# Substitutions in a minibinder against Ogataea proteasome chaperone 3

The target was proteasome chaperone 3 from Ogataea, possibly a single domain of it.

Target sequence: MFSTSYREKTVQLDGHEVKCSVLDFADKQIISLSRDGELDVTYDLQTRPLAVEGSGTQVPTVLIGGNLKTQVLAGQIGQSISKNTILNTSGKFFAKSEPADEDHELLVELVALVKTVLQSQPA

Starting binder sequence: NEEEEEEEKIVAALLEILRSAVKEAAKEYKKNGTLNPVRAVRKFIRFLSEGIDDEIVLKLLFQVRRELAGDDDDVEEFFKELFKNQ

Computed backbone of the complex, before any changes:
């Protein structure tokens, strides 16, 4: 069928099931980061910041859905990828549109989970 | 065996991802009437087709169409647009 590997990790965060999975192809990957099994936001993450060195965080391209907070999450995940990536995630991680104190810690925990899965060995 | 179980997990994950993307894109298409969600799914399909067999991608896409068509006739309008001039 294909040269594809699959990795996943599930954790409990604040009473919700959070699952990160990576479908790893030769030259690209799909990262899914769901909350209680929900995925409703899709981003295209590029690995080439060369033309924008020193300009700060690269802006992910929204494909489906999206909001400011998931765009921040996608931007931080984009700093950890080594190949072109589609990120699927859930807008429900960040229920409020206005900034909240718990957003920062949640963001850090989600990025850490994604990094853990990206660094794990393929099954 | 373990290789067949791994492939089944990969196929199931692909189906779930594609279903979720198409479902949300169809909602946006219905609400907004713009082609952005259609172009997003075409890009996603192209992304998949570069990594796996086109025949498998099409089979998964047809399965998504069947699953979602039972929910809402408006999803068919999205699929008609998705396949237009392809």
């Amino acid at each position: 069928m294909f040269s594809t590997s699959y990795r996943e990790k599930t954790v409990q965060l604040d009473g919700h099931e959070v699952k990160c999975s990576v479908l790893d192809f030769a030259d690209k990957q799909i990262i899914s980061l769901s909350r209680d099994g929900e995925l409703d936001v899709t981003y295209d993450l590029q690995t080439r910041p060369l033309a924008v060195e020193g300009s700060g965080t690269q802006v992910p391209t929204v494909l489906i859905g999206g909001n400011l907070k998931t765009q921040v999450l996608a931007g931080q995940i984009g700093q950890s990828i080594s190949k072109n990536t589609i990120l699927n995630t859930s807008g429900k991680f960040f229920a409020k549109s206005e900034p909240a104190d718990e957003d920062h810690e949640l963001l850090v925990e989600l990025v850490a989970l994604v990094k853990t899965v990206l660094q794990s060995q393929p099954a | 065996n373990e290789e067949e179980e791994e492939e089944e997990k990969i196929v199931a994950a692909l189906l779930e991802i594609l279903r979720s993307a198409v479902k949300e894109a169809a909602k946006e298409y219905k609400k907004n009437g713009t082609l952005n969600p259609v172009r997003a799914v075409r890009k996603f399909i192209r992304f998949l087709s570069e990594g796996i067999d086109d025949e498998i991608v099409l089979k998964l896409l047809f399965q998504v169409r069947r699953e979602l068509a039972g929910d809402d006739d408006d999803v068919e309008e999205f699929f008609k647009e998705l396949f237009k001039n392809q």

All structures and binding outcomes here were predicted by computer, and none was measured.

## Helix 2 and the target surfaces at Phe25 and Leu63

The predicted effect of L48I on binding was neutral, and the starting design remained the baseline. Leu48, in the binder's second helix, had only grazed the target's Ile30, whereas isoleucine rested against target Phe25. The backbone hydrogen bond from binder Phe47 to target Lys28 disappeared, and binder Glu50 came near the like-charged target Asp27. The new hydrophobic contact may have offset these costs.

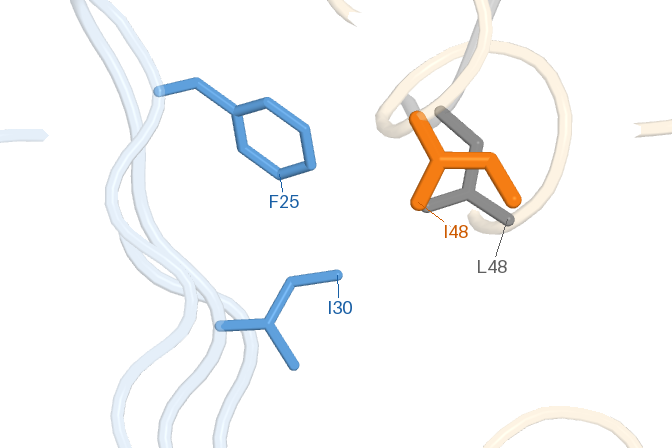
L48I beside target Phe25 and Ile30, with the old side chain in gray, the new one in orange and target residues in blue, as in every close-up. Dashes in these pictures mark polar contacts in a single prediction; the text follows the consensus of the predictions, so the two can differ.

What A40Y did to binding, in the model, was weaken it. Ala40 of helix 2 lay against the target's Leu63, and tyrosine extended that contact to Thr42 and Ile64. Touching more of the target brought no benefit, perhaps because the site suited a methyl group better than a bulky ring.

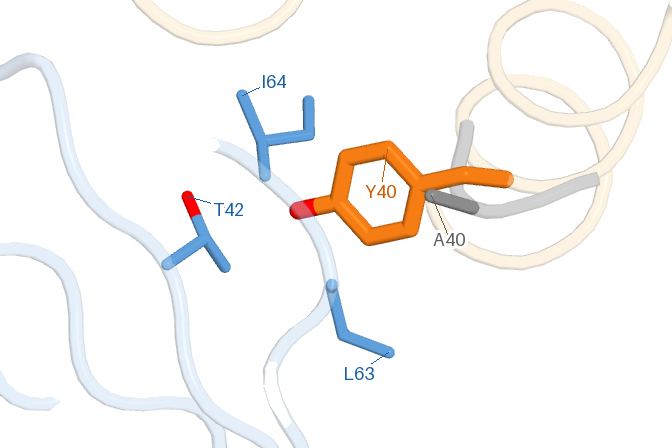
A40Y with target Thr42, Leu63 and Ile64.

The G51W change was predicted to hurt binding. Binder Gly51 had sat at the fringe of the target's Phe2, Phe25 and Lys28. Tryptophan lay along target Phe25, Ala26 and Asp27 and hydrogen-bonded to Asp27, while binder Phe47 lost its backbone bond to Lys28. The indole may have been too large to fit beside this target loop without disturbing its neighbors.

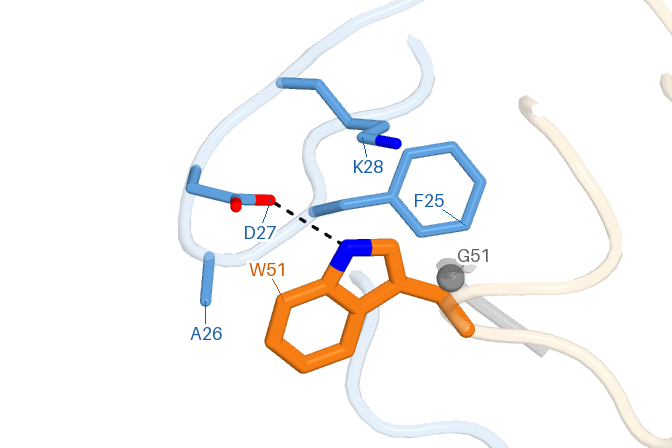
G51W with target Phe25, Ala26, Asp27 and Lys28.

The computed effect of A40E on binding was detrimental. Glutamate kept alanine's contact with target Leu63, and binder Ser20 gained a hydrogen bond to the backbone of target Leu39, but the salt bridge between binder Lys43 and target Asp44 broke. A carboxylate is a poor partner for leucine. Taken with the tyrosine mutant, this suggested that position 40 preferred a small, nonpolar side chain.

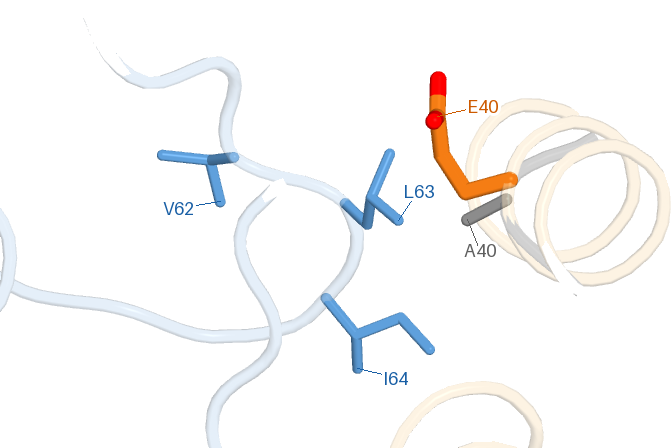
A40E with target Val62, Leu63 and Ile64.

## Helix 1, from the target's N-terminus to Gly65

What I10L did to predicted binding was weaken it. Ile10, in the binder's first helix, fitted against the target's Phe2, Thr4 and Leu23. Leucine retained Leu23 but traded Phe2 and Thr4 for Ser5 and Tyr6. Since the isomers are similarly hydrophobic, shape was the likely cause, with the β-branched side chain better matched to this patch.

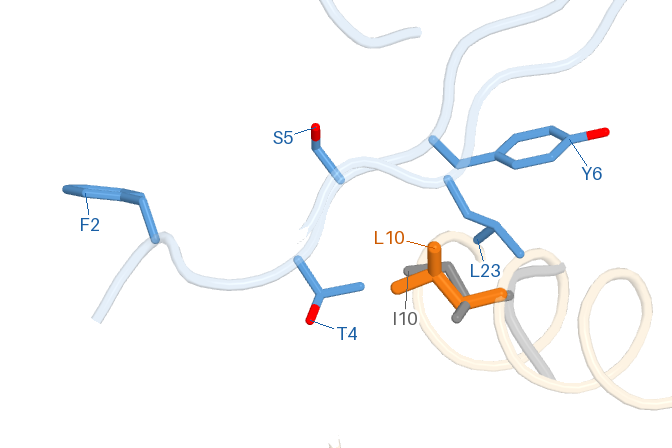
I10L with target Phe2, Thr4, Ser5, Tyr6 and Leu23.

The E24Q change was neutral for modelled binding and was not kept. Binder Glu24 lay against the target's Asp40; glutamine held that contact and also reached target Ile64, while binder Ile10 slipped off Phe2. Removing a negative charge beside an aspartate might have been expected to help, but it made no clear difference.

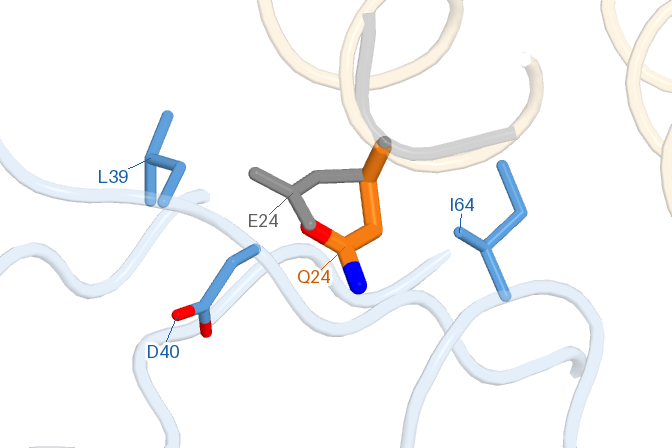
E24Q with target Leu39, Asp40 and Ile64.

The predicted effect of A25V on binding was strongly detrimental. Both alanine and valine at this helix 1 position touched the target's Ile64, and farther along the helix Ile17 lost contact with target Ile30. That small difference in contacts hardly explained so large a penalty. Valine's branch may have crowded a tight spot, and it is also less favorable than alanine within a helix.

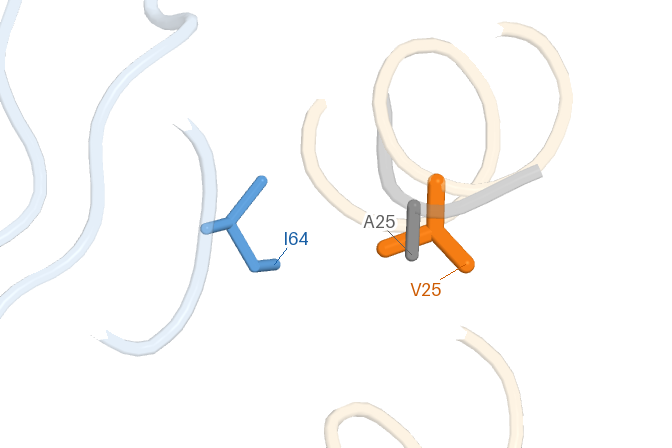
A25V with target Ile64.

What E28Y did to binding, as computed, was weaken it. Binder Glu28 had accepted a hydrogen bond from the backbone of target Gly65, and tyrosine merely leaned on that residue. An aromatic ring may have been a poor replacement for a flexible, charged side chain against this loop, although the contacts did not settle the cause.

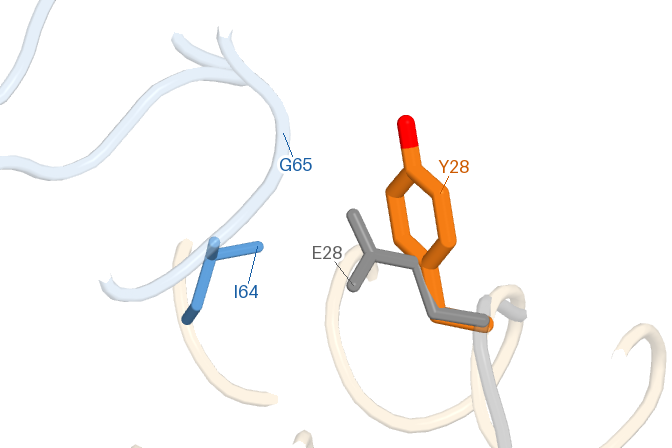
E28Y with target Ile64 and Gly65.

## The Asp44 strand and the neighboring loops

The K43Y change was predicted to help binding, and this mutant became the baseline. Lys43 of helix 2 had formed a salt bridge with the target's Asp44. Tyrosine hydrogen-bonded to the same aspartate and added close contact with both Asp44 and target Leu63. It probably suited this mixed surface because its hydroxyl served the carboxylate while its ring covered the leucine. The gain came even though binder Phe47 lost its backbone bond to target Lys28.

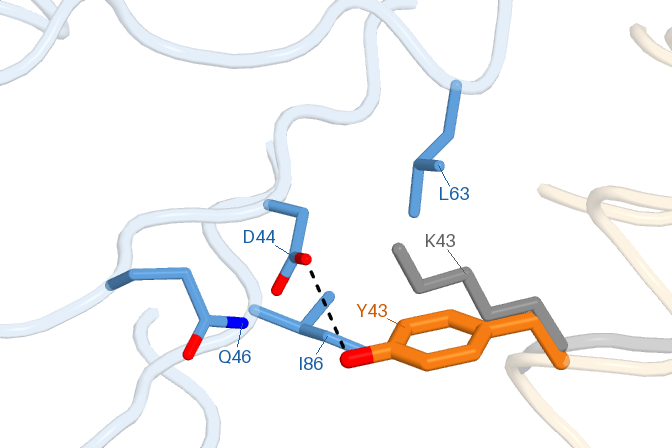
K43Y with target Asp44, Gln46, Leu63 and Ile86.

The modelled effect of G51H on binding was neutral, leaving the K43Y baseline in place. In that baseline, binder Gly51 only brushed target Thr4 and Phe25. Histidine met Phe25 and Lys28 and hydrogen-bonded to Asp27, while binder Phe47 drew away from target Thr85. The smaller ring seemed easier to accommodate than tryptophan, though the baselines differed. In neither mutant did a bond to Asp27 bring a net gain.

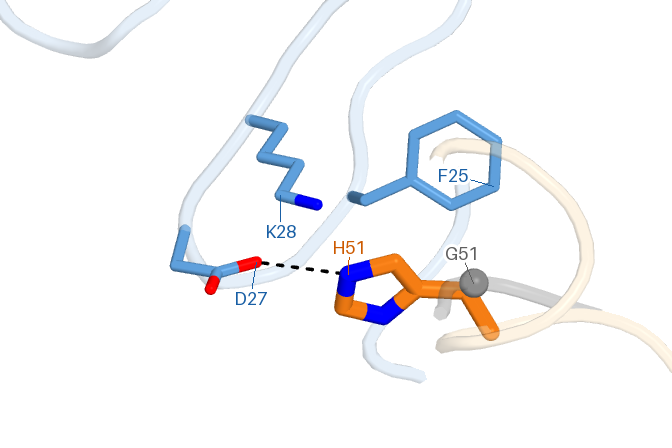
G51H with target Phe25, Asp27 and Lys28.

What E28R did to predicted binding was leave it much as it was, so glutamate stayed. Like tyrosine, arginine touched target Gly65 without the backbone hydrogen bond. Binder Glu24 gained contact with target Ile64 and binder Phe47 with Asn84, while binder Glu6 lost its bond to the Tyr6 backbone and Ile10 left Phe2. The Gly65 bond thus looked dispensable, at least when the replacement was long, flexible and charged.

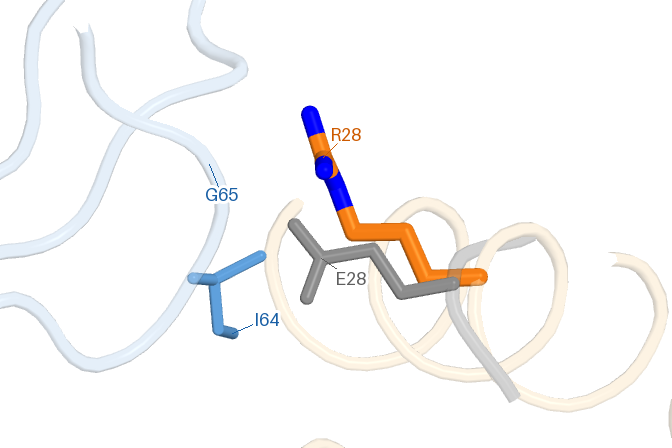
E28R with target Ile64 and Gly65.

## Helix 2 at the target's Lys28 and Ile86

The F47L change hurt binding in the prediction. The binder's Phe47 spanned target Lys28, Gln29, Ile30, Thr85 and Ile86, of which leucine retained only Ile86. Hydrophobicity alone was evidently insufficient, and the broad ring was probably needed to bridge these separate segments of the target.

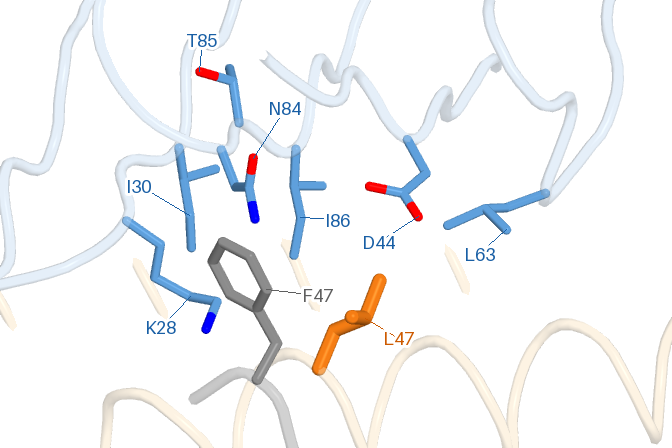
F47L with target Lys28, Ile30, Asp44, Leu63, Asn84, Thr85 and Ile86.

The computed effect of E50F on binding was neutral, and it was not adopted. Binder Glu50 had formed a salt bridge with target Lys28. Phenylalanine lay against the lysine instead, and binder Gly51 gained a backbone hydrogen bond to target Thr4. These contacts may have compensated for the ion pair, or the pair may have contributed little.

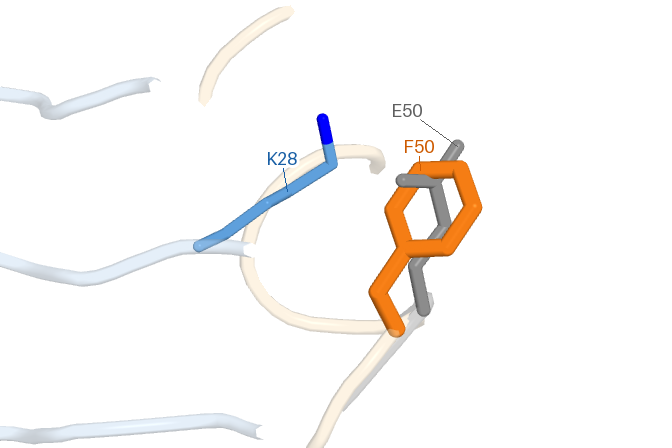
E50F with target Lys28.

What E50D did to binding, again as modelled, was leave it essentially unchanged. The shorter acid preserved the salt bridge to target Lys28, and binder Phe47 recovered its backbone bond to that residue. With neither replacement making a clear difference, position 50 appeared permissive, and the baseline kept glutamate.

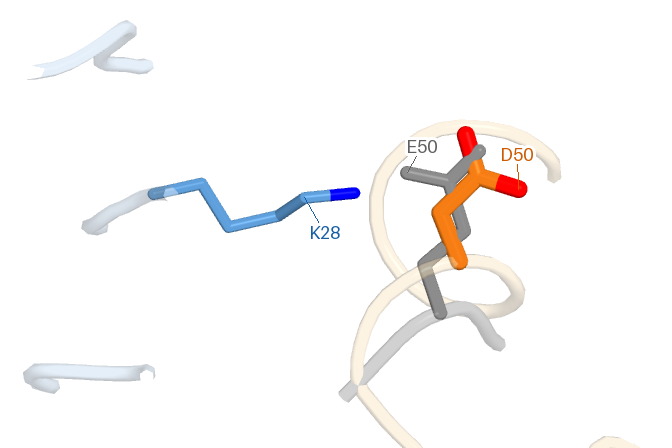
E50D with target Lys28.

## The middle of helix 1, facing Thr42 and Leu39

The A21M change was predicted to help binding, and it joined K43Y in the baseline. Binder Ala21 had scarcely reached the target's Thr42 and Ile64, whereas methionine settled against both. Its flexible, unbranched side chain plausibly filled space that alanine left empty. The gain survived the loss of binder Ile17's contact with target Ile30 and Phe47's with Thr85, as well as the approach of binder Glu50 to target Asp27. This also made the lost Ile17 contact an unlikely sole explanation for A25V.

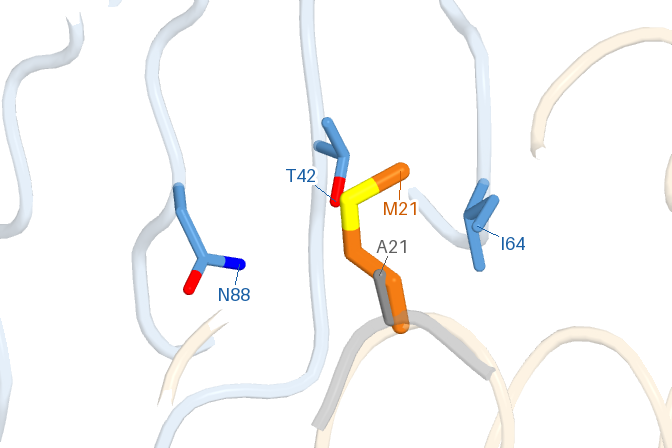
A21M with target Thr42, Ile64 and Asn88.

The expected effect of E16L on binding was neutral, and the baseline stood. Binder Glu16 already lay against target Leu39, and leucine did the same without finding another partner. The glutamate's methylene groups may have supplied all the nonpolar surface this contact could use.

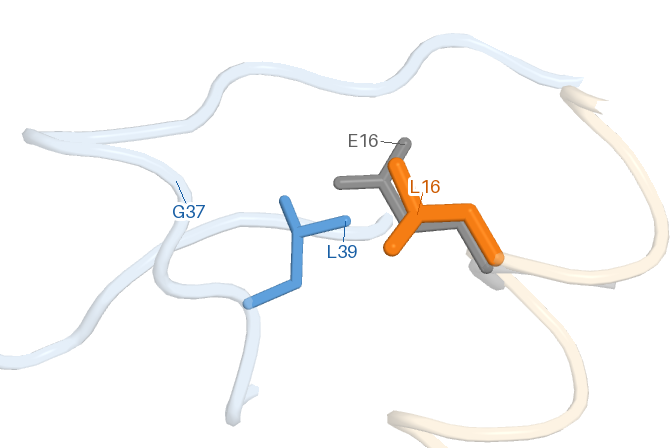
E16L with target Gly37 and Leu39.

## The interface as a whole

The best design was K43Y+A21M, which had a confidently modelled interface and was predicted to bind better than the starting design.

Final binder sequence: NEEEEEEEKIVAALLEILRSMVKEAAKEYKKNGTLNPVRAVRYFIRFLSEGIDDEIVLKLLFQVRRELAGDDDDVEEFFKELFKNQ

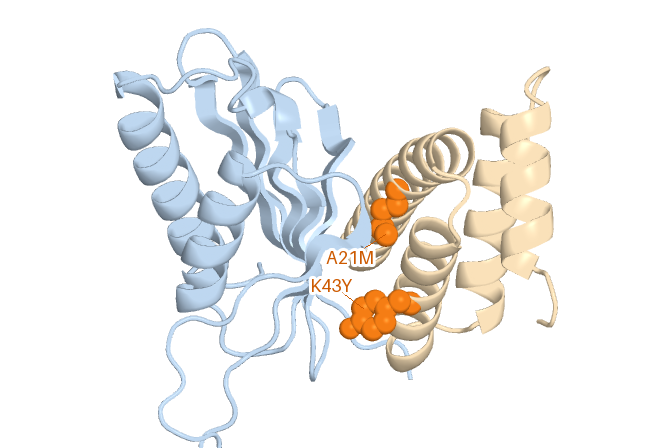
The final complex, with the target in pale blue, the binder in pale orange and the substituted side chains, Met21 and Tyr43, as orange spheres.

The predictions favored a largely hydrophobic binder face fitted to the target's strands. On helix 2, they favored an aromatic ring at 47 across target Lys28, Ile30 and Ile86, and tyrosine at 43 to bond with Asp44 while covering Leu63. On helix 1, they favored methionine at 21 against target Thr42 and Ile64, and isoleucine at 10 against Phe2, Thr4 and Leu23. Binder Ala13, Leu14, Phe44 and Ile52 also made nonpolar contacts, but were never varied.

The predictions argued for keeping alanine at 40 and especially at 25, and against tryptophan at 51, tyrosine at 28 and leucine at 10 or 47. Positions 16, 24, 48 and 50 tolerated the substitutions tried, as did 28 with arginine and 51 with histidine, all without clear benefit. Added bulk was favored where it appeared to fill a gap or cover a hydrophobic neighbor, while extra contacts or hydrogen bonds alone did not ensure stronger predicted binding.